The target is a tautomerase enzyme from Xanthomonadales: MPFTRVAIPAGTPQMQKASIARAVHAAMVATIAIPEDDFFQLLSEYQPGDFHFDRSFLGHLRSDQMVVVQITLRRGRSDAMKRNLYENITLHLGRAADIRPEDVFIYLVENDFSDWSVGGGRMSMEIQMQAGSNVRAA

The starting minibinder is: SEEEKERRDKIRDAAQIAFTRDHKFIYLLLNPTEETINEFLSYVRKLNPGFTEEEIQRILEAALEIVHQ

Computed backbone of the complex, before any changes:
Amino acid sequence: MPFTRVAIPAGTPQMQKASIARAVHAAMVATIAIPEDDFFQLLSEYQPGDFHFDRSFLGHLRSDQMVVVQITLRRGRSDAMKRNLYENITLHLGRAADIRPEDVFIYLVENDFSDWSVGGGRMSMEIQMQAGSNVRAA
Amino acid sequence: SEEEKERRDKIRDAAQIAFTRDHKFIYLLLNPTEETINEFLSYVRKLNPGFTEEEIQRILEAALEIVHQ
């Protein structure tokens, strides 16, 4: 149930764009154990003049080819799991999409079970309670 | 201690993995019964073959805390 936003430079070749999307997803499958078909990712392009960033913040020398990865997911995962997630996103992006580690910018937005409405204007945890296999209600 | 923190993190992460891989257990543990608890325990034993029964029980406790917050 994570939702991922990936921002990339405008003009990124279509094959590289597809490789970026798959790389981020593969890293999430490998580290936080989402099912392979639990795939909610919004990929967007930014123009050079619309993204302002510190070229050397914390000693990381960034180029114009920055990839920003925002993942919204339920809270409660350990720092160790998060560290592993960041490392694997960066590794997969380097191997599959030729993105330099210094150009990968990741942050998480953590929320709770009740913070999701994935359709019909309903709170998602309530829909599954109503429509799930209710053989246990007896 | 750092060792106890690592054990708690390991247990908590295992509960999150269980829910992430199969969302039905979120709903099954919201109103737990002996049957739904036993189904969850069977499932997490399968996911975590190297865990002791004490660790498996702690995963259940963490999972119940997560869904009832």

All structures and effects on binding here are computed rather than measured, and reflect how a structure prediction model judges each interface.

The first design makes two edits, T20S and I66M. In the binder's first helix, T20 rests against target I34 and hydrogen bonds to target R77, while I66 in the fourth helix lies against target F113. I'd call the pair a winner for predicted binding, by a wide margin, and it becomes the parent sequence for further edits. S20 and M66 keep the same partners, and binder L30 gains contact with target E126. The contacts do little to explain so large a gain, and neither edit can take the credit alone.

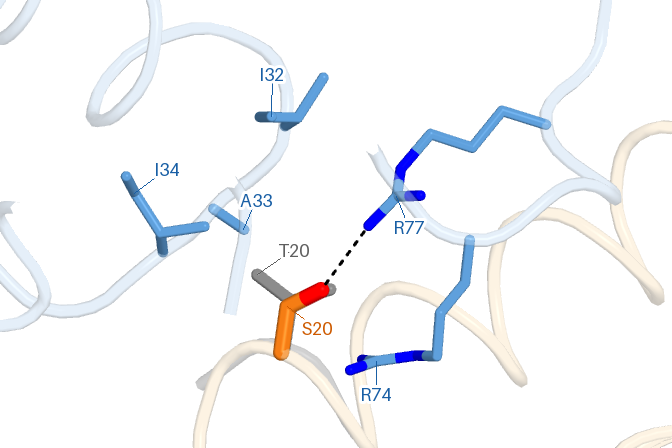
T20S beside target I34, R74 and R77, with the old side chain gray, the new one orange and target residues blue. Here and below, any dashes link polar atoms that lie close in one sampled model; the description keeps to bonds found in a majority of the models.

The next design combines S20D, R21E and M66L. In the parent sequence, S20 meets target I34 and R77, R21 only grazes target A33 and P35, and M66 sits on target F113. These edits appear highly detrimental to predicted binding and are dropped. The model cannot place the binder with confidence, so there are no new contacts to read. Adjacent carboxylates may be costly beside the nonpolar target residues A33 and I34, though M66L could also contribute.

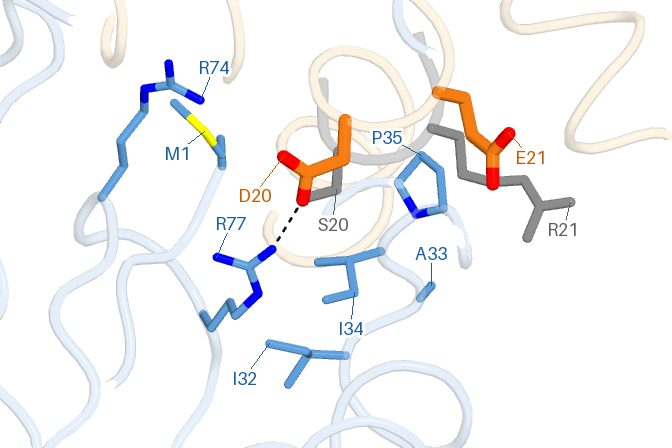
S20D and R21E with target A33, I34, P35, R74 and R77.

Q16W replaces a first-helix glutamine that hydrogen bonds to the backbone of target R75 and leans on target R77. In modelled binding, the edit makes the binder far inferior to the parent sequence, which stays. No reliable bound arrangement emerges. The bulky indole probably cannot fit against this target loop while preserving the backbone bond.

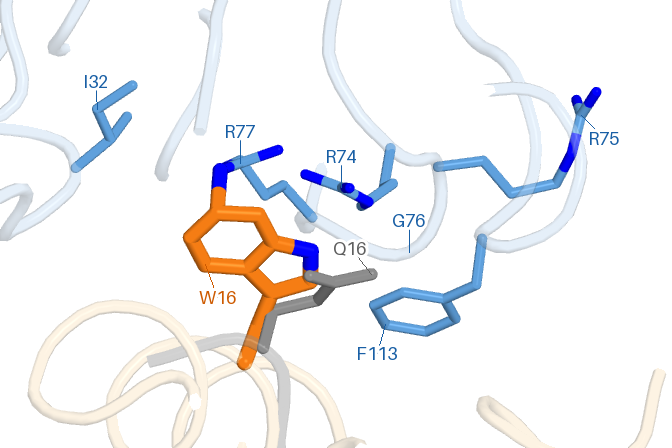
Q16W with target R74, R75, G76, R77 and F113.

S20M and R21K change the serine that touches target I34 and bonds to target R77, along with the arginine that brushes target A33 and P35. Per the model, binding moves downward relative to the parent sequence, and neither edit is kept. M20 reaches target P2 and I34 but makes no bond to R77, while K21 scarcely meets target A33. A small polar side chain may suit position 20 better than a long nonpolar one, although the lysine's share is unknown.

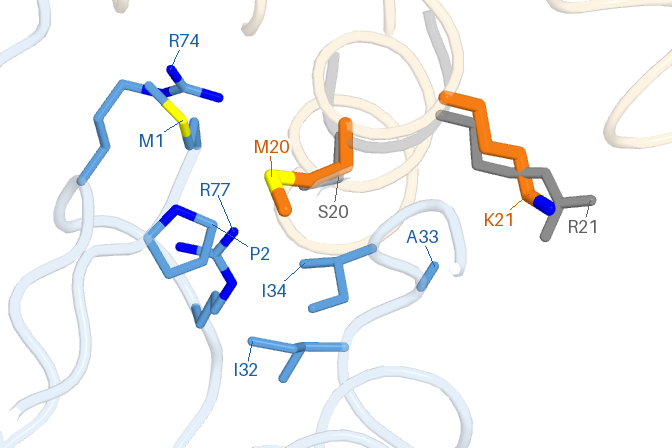
S20M and R21K with target P2, A33, I34 and R77.

L30Q alters a leucine in the binder's second helix that lies against M125 and E126, both in a target helix. The predicted interaction with the target suffers, so leucine stays. Q30 still touches target M125 and adds a hydrogen bond to its backbone, but loses E126. That bond presumably fails to repay the cost of taking an amide out of water and giving up leucine's nonpolar packing.

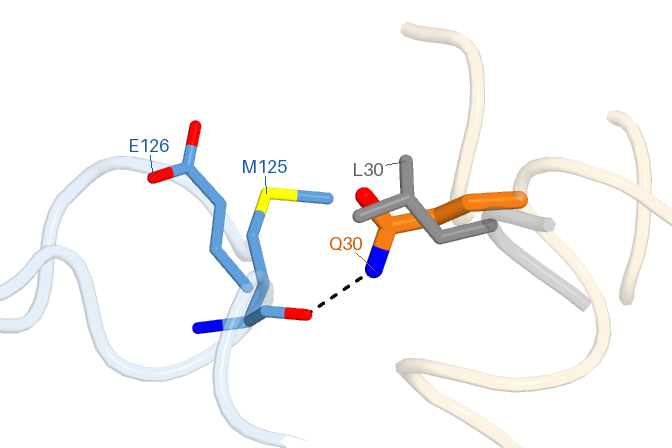
L30Q with target M125 and E126.

Another design pairs L30F with V67Q, changing the leucine on target M125 and E126 and a fourth-helix valine on target F113. The computed outcome for engagement of the target is a large loss, and the parent sequence stands. The binder's placement becomes uncertain. Phenylalanine may be too bulky at position 30, or glutamine too polar for the target's aromatic ring, and this design cannot separate the two.

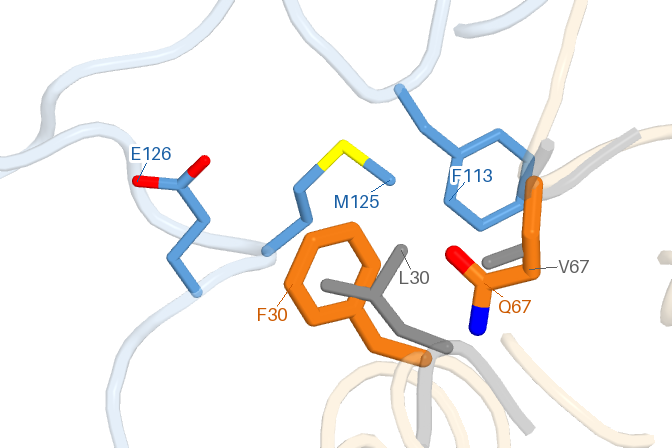
L30F and V67Q with target F113, M125 and E126.

H23E puts an acid in place of a second-helix histidine that touches target M1 and M129. I'd call H23E a winner for predicted binding, and it joins the parent sequence. E23 stays against target M1, hydrogen bonds to its backbone and forms a salt bridge with target R74. It also comes near the negative charge of target D38, but the new polar interactions seem to outweigh that repulsion.

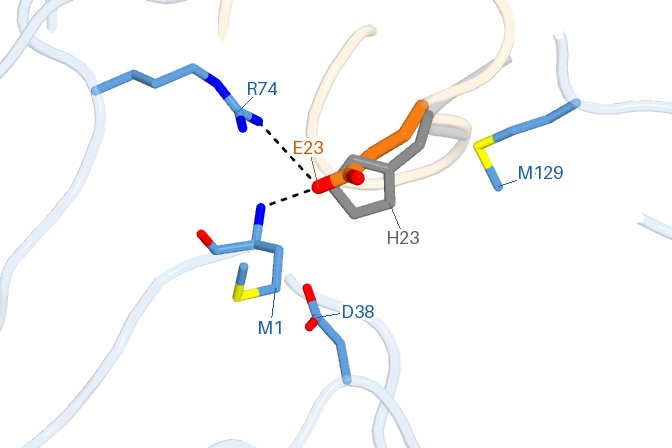
H23E with target M1, D38, R74 and M129.

L30R introduces a positive charge where leucine contacts target M125 and E126. The edit appears detrimental to modelled binding and is not carried forward. R30 touches only target M125 and forms no salt bridge with E126. Its neighbours rearrange: binder Y27 trades target E126 and Q128 for S124 and M125, binder I26 loses target M125, and binder K24 bonds to the backbone of target S133. As with glutamine, a polar side chain seems a poor substitute for leucine's packing.

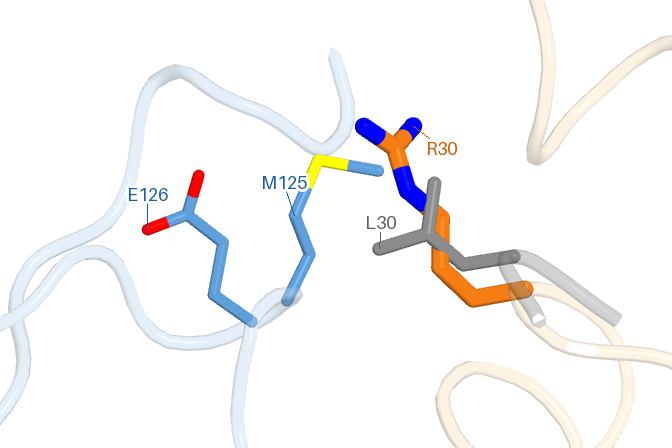
L30R with target M125 and E126.

D13L and E23Q remove two binder acids. D13, in the first helix, hydrogen bonds to both the side chain and backbone of target S78 and touches target M81, while E23 bonds to target M1 and pairs with target R74. The edits leave the binder far inferior to the parent sequence in expected binding, so both acids remain. The model finds no dependable pose. Leucine cannot make aspartate's hydrogen bonds and glutamine cannot form a salt bridge, so either edit could be responsible.

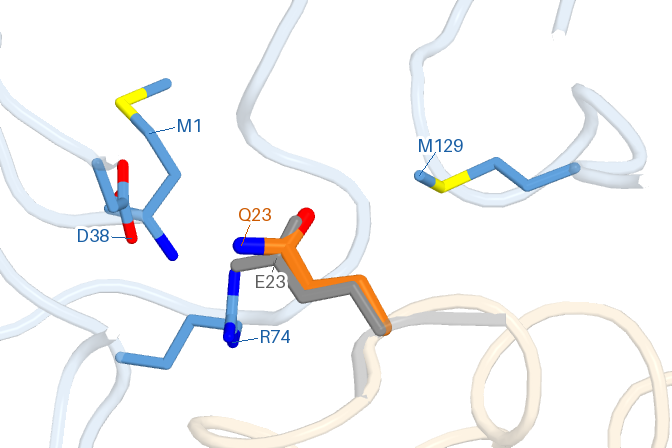
E23Q, with the variant laid onto the parent's pose, beside target M1, D38 and R74.

Y27M replaces a second-helix tyrosine that lies across target E126, I127 and Q128. Per the model, binding moves sharply downward, and the parent sequence is unchanged. Of those target residues, M27 holds only E126. In this sequence context, methionine apparently gives up the ring's broad contact with nothing to compensate.

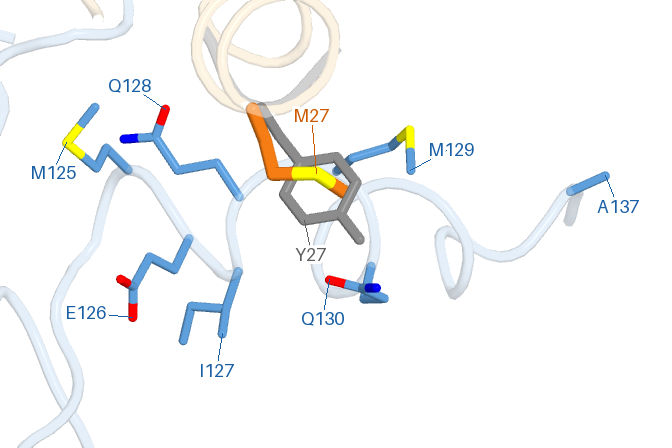
Y27M with target M125, E126, I127, Q128 and M129.

Q16H and R21Q come together in the first helix. Q16 bonds to the backbone of target R75 and rests on target R77, and R21 now lies against target A33. The predicted interaction benefits, and both edits enter the parent sequence. H16 keeps the glutamine's contacts and adds target R74, while Q21 hydrogen bonds to the backbone of target A33. Binder S20 loses its bond to target R77. The compact ring, the new backbone bond or both may more than cover that loss.

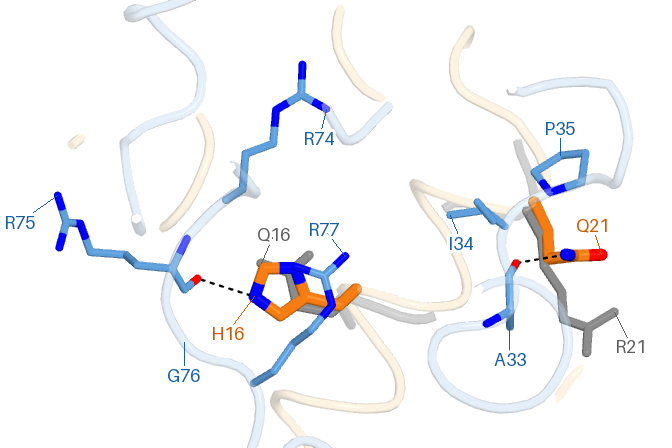
Q16H and R21Q with target A33, R74, R75 and R77.

The next design carries I17T, Y27M and E39V. I17 in the first helix contacts target A33 and M81, Y27 spans target E126 to Q128, and E39 in the third helix has no lasting contact with the target. The computed outcome for engagement is a loss, and the design is set aside. T17 keeps target A33 but loses M81, M27 settles on target M125 and M129, and V39 reaches target A131. Binder H16 adds target G76 and F113, and binder S20 regains its bond to target R77. Losing isoleucine's nonpolar contact with M81 may outweigh these additions, though that edit is not isolated.

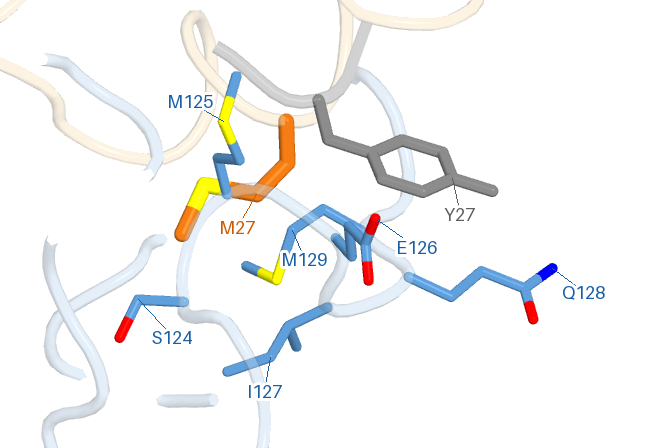
Y27M with the target stretch from S124 to M129.

H16Q, F19L and S20D all fall in the first helix. H16 touches target R74 and R77 and bonds to the R75 backbone, F19 meets target F113, and S20 sits by target I34. I'd call this set a heavy loser for predicted binding, and none of it is kept. D20 forms salt bridges with target R74 and R77 but leaves I34, Q16 retains only target R77, and L19 stays on target F113. The salt bridges seemingly cannot offset the lost backbone bond and packing. Both designs containing D20 fare badly, though each has other edits.

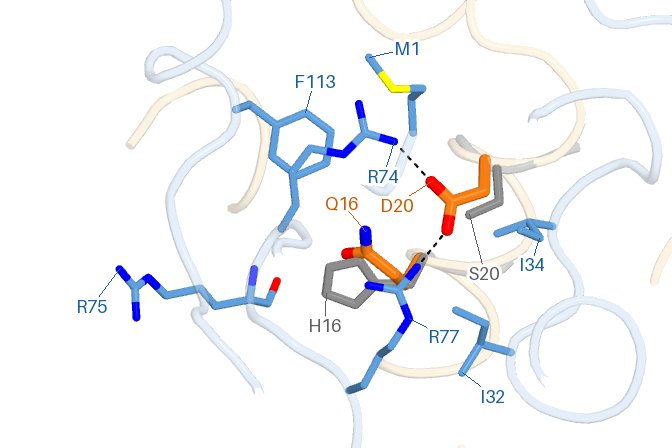
S20D and H16Q with target I34, R74, R75 and R77.

Y27M and E39V are next combined with Y43H. Y27 lies on target E126, I127 and Q128, whereas E39 and Y43, both in the third helix, have no steady target partner. The combination appears beneficial to predicted binding and becomes the parent sequence. M27 contacts target M125, I127 and M129, V39 meets target A131, and H43 makes no steady contact. Binder H16 adds target G76, S20 bonds to target R77 again, and K24 bonds to the backbone of target S133. Methionine, so costly alone in an earlier parent, may work once the binder also engages the target loop around A131. This design differs from the one with I17T only in keeping I17 and carrying H43, so one or both of those presumably accounts for their opposite outcomes.

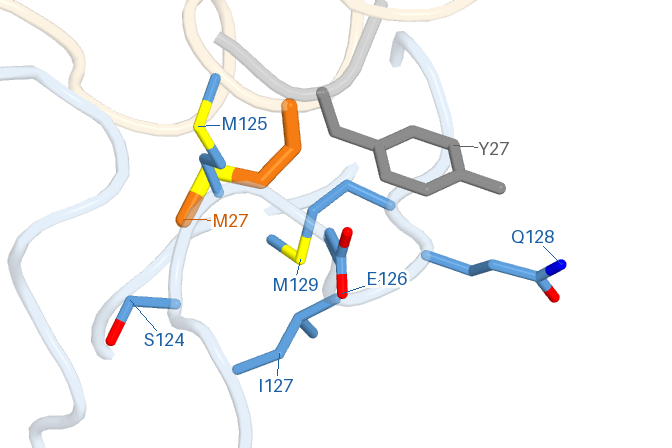
Y27M with target M125, I127, M129 and their neighbours.

D13G and I17V shorten two first-helix residues. D13 bonds to target S78 and touches target M81, and I17 rests against target A33 and M81. For modelled binding, the edits make the binder far inferior to the parent sequence, and both are dropped. No trustworthy complex is predicted. Glycine removes the carboxylate and tends to loosen helices, while valine has less reach than isoleucine, so either could undermine the hold around target S78 and M81.

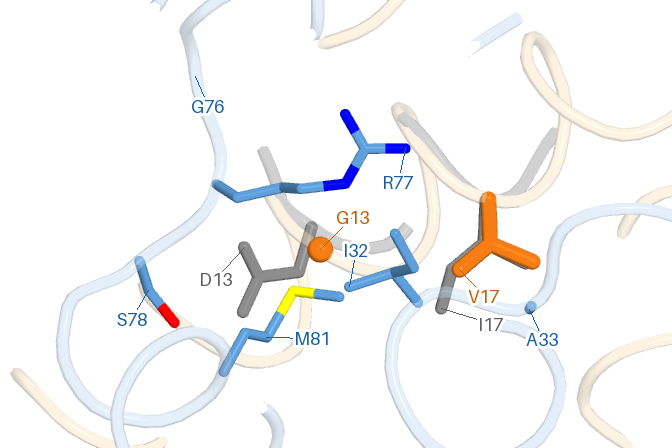
D13G and I17V with target A33, S78 and M81.

D9H and H16Y change a first-helix aspartate that touches target S78, and the histidine that lies among target R74, G76, R77 and F113 while bonding to the R75 backbone. Per the model, binding moves steeply downward, and the parent sequence stays. The pose is too uncertain to show contacts. Tyrosine may be too large at position 16, as tryptophan seems to be, but D9H could share the blame.

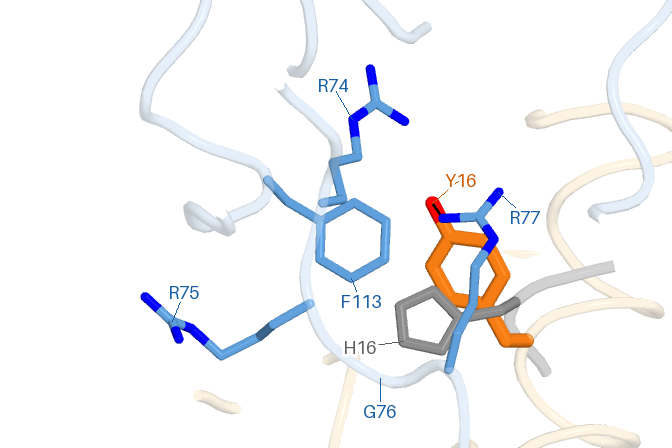
H16Y with target R74, R75, G76, R77 and F113.

The best design overall carries Q16H, T20S, R21Q, H23E, Y27M, E39V, Y43H and I66M. Its interface is modelled with confidence, and its predicted binding is far better than that of the starting design.

Its sequence is: SEEEKERRDKIRDAAHIAFSQDEKFIMLLLNPTEETINVFLSHVRKLNPGFTEEEIQRILEAALEMVHQ

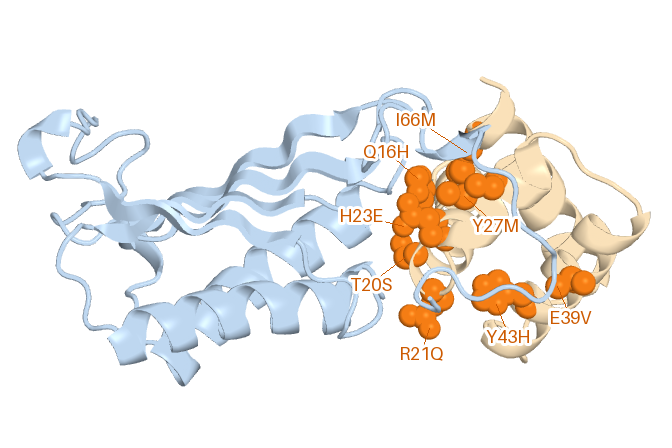
The whole final complex, with the target pale blue, the binder pale orange and side chains that differ from the start as orange spheres.

The predictions favor a binder that meets the target's R74 to S78 stretch with well-fitted polar side chains: aspartate at 13 for S78, histidine at 16 for the R75 backbone, serine at 20 between I34 and R77, and glutamate at 23 for R74 and M1. That glutamate is the only gain traced to a single edit. Alongside these, they favor isoleucine at 17 against target A33 and M81, and glutamine at 21 for the A33 backbone.

Elsewhere the favored surface is largely nonpolar. Binder F19, I26, M66 and V67 gather around target F113, and leucine at 30 covers target M125 and E126. Methionine at 27 lies along target M125 to M129, but is favored only in the company of V39, which reaches target A131, and H43.

The predictions argue against tryptophan at 16, glutamine or arginine at 30, and Y27M on its own. With less certainty, because the edits come in groups, they also discourage tyrosine at 16, aspartate or methionine at 20, replacing D13, shrinking I17, and pairing phenylalanine at 30 with glutamine at 67. An added hydrogen bond or salt bridge does not by itself improve predicted binding, so weigh each against the packing it displaces.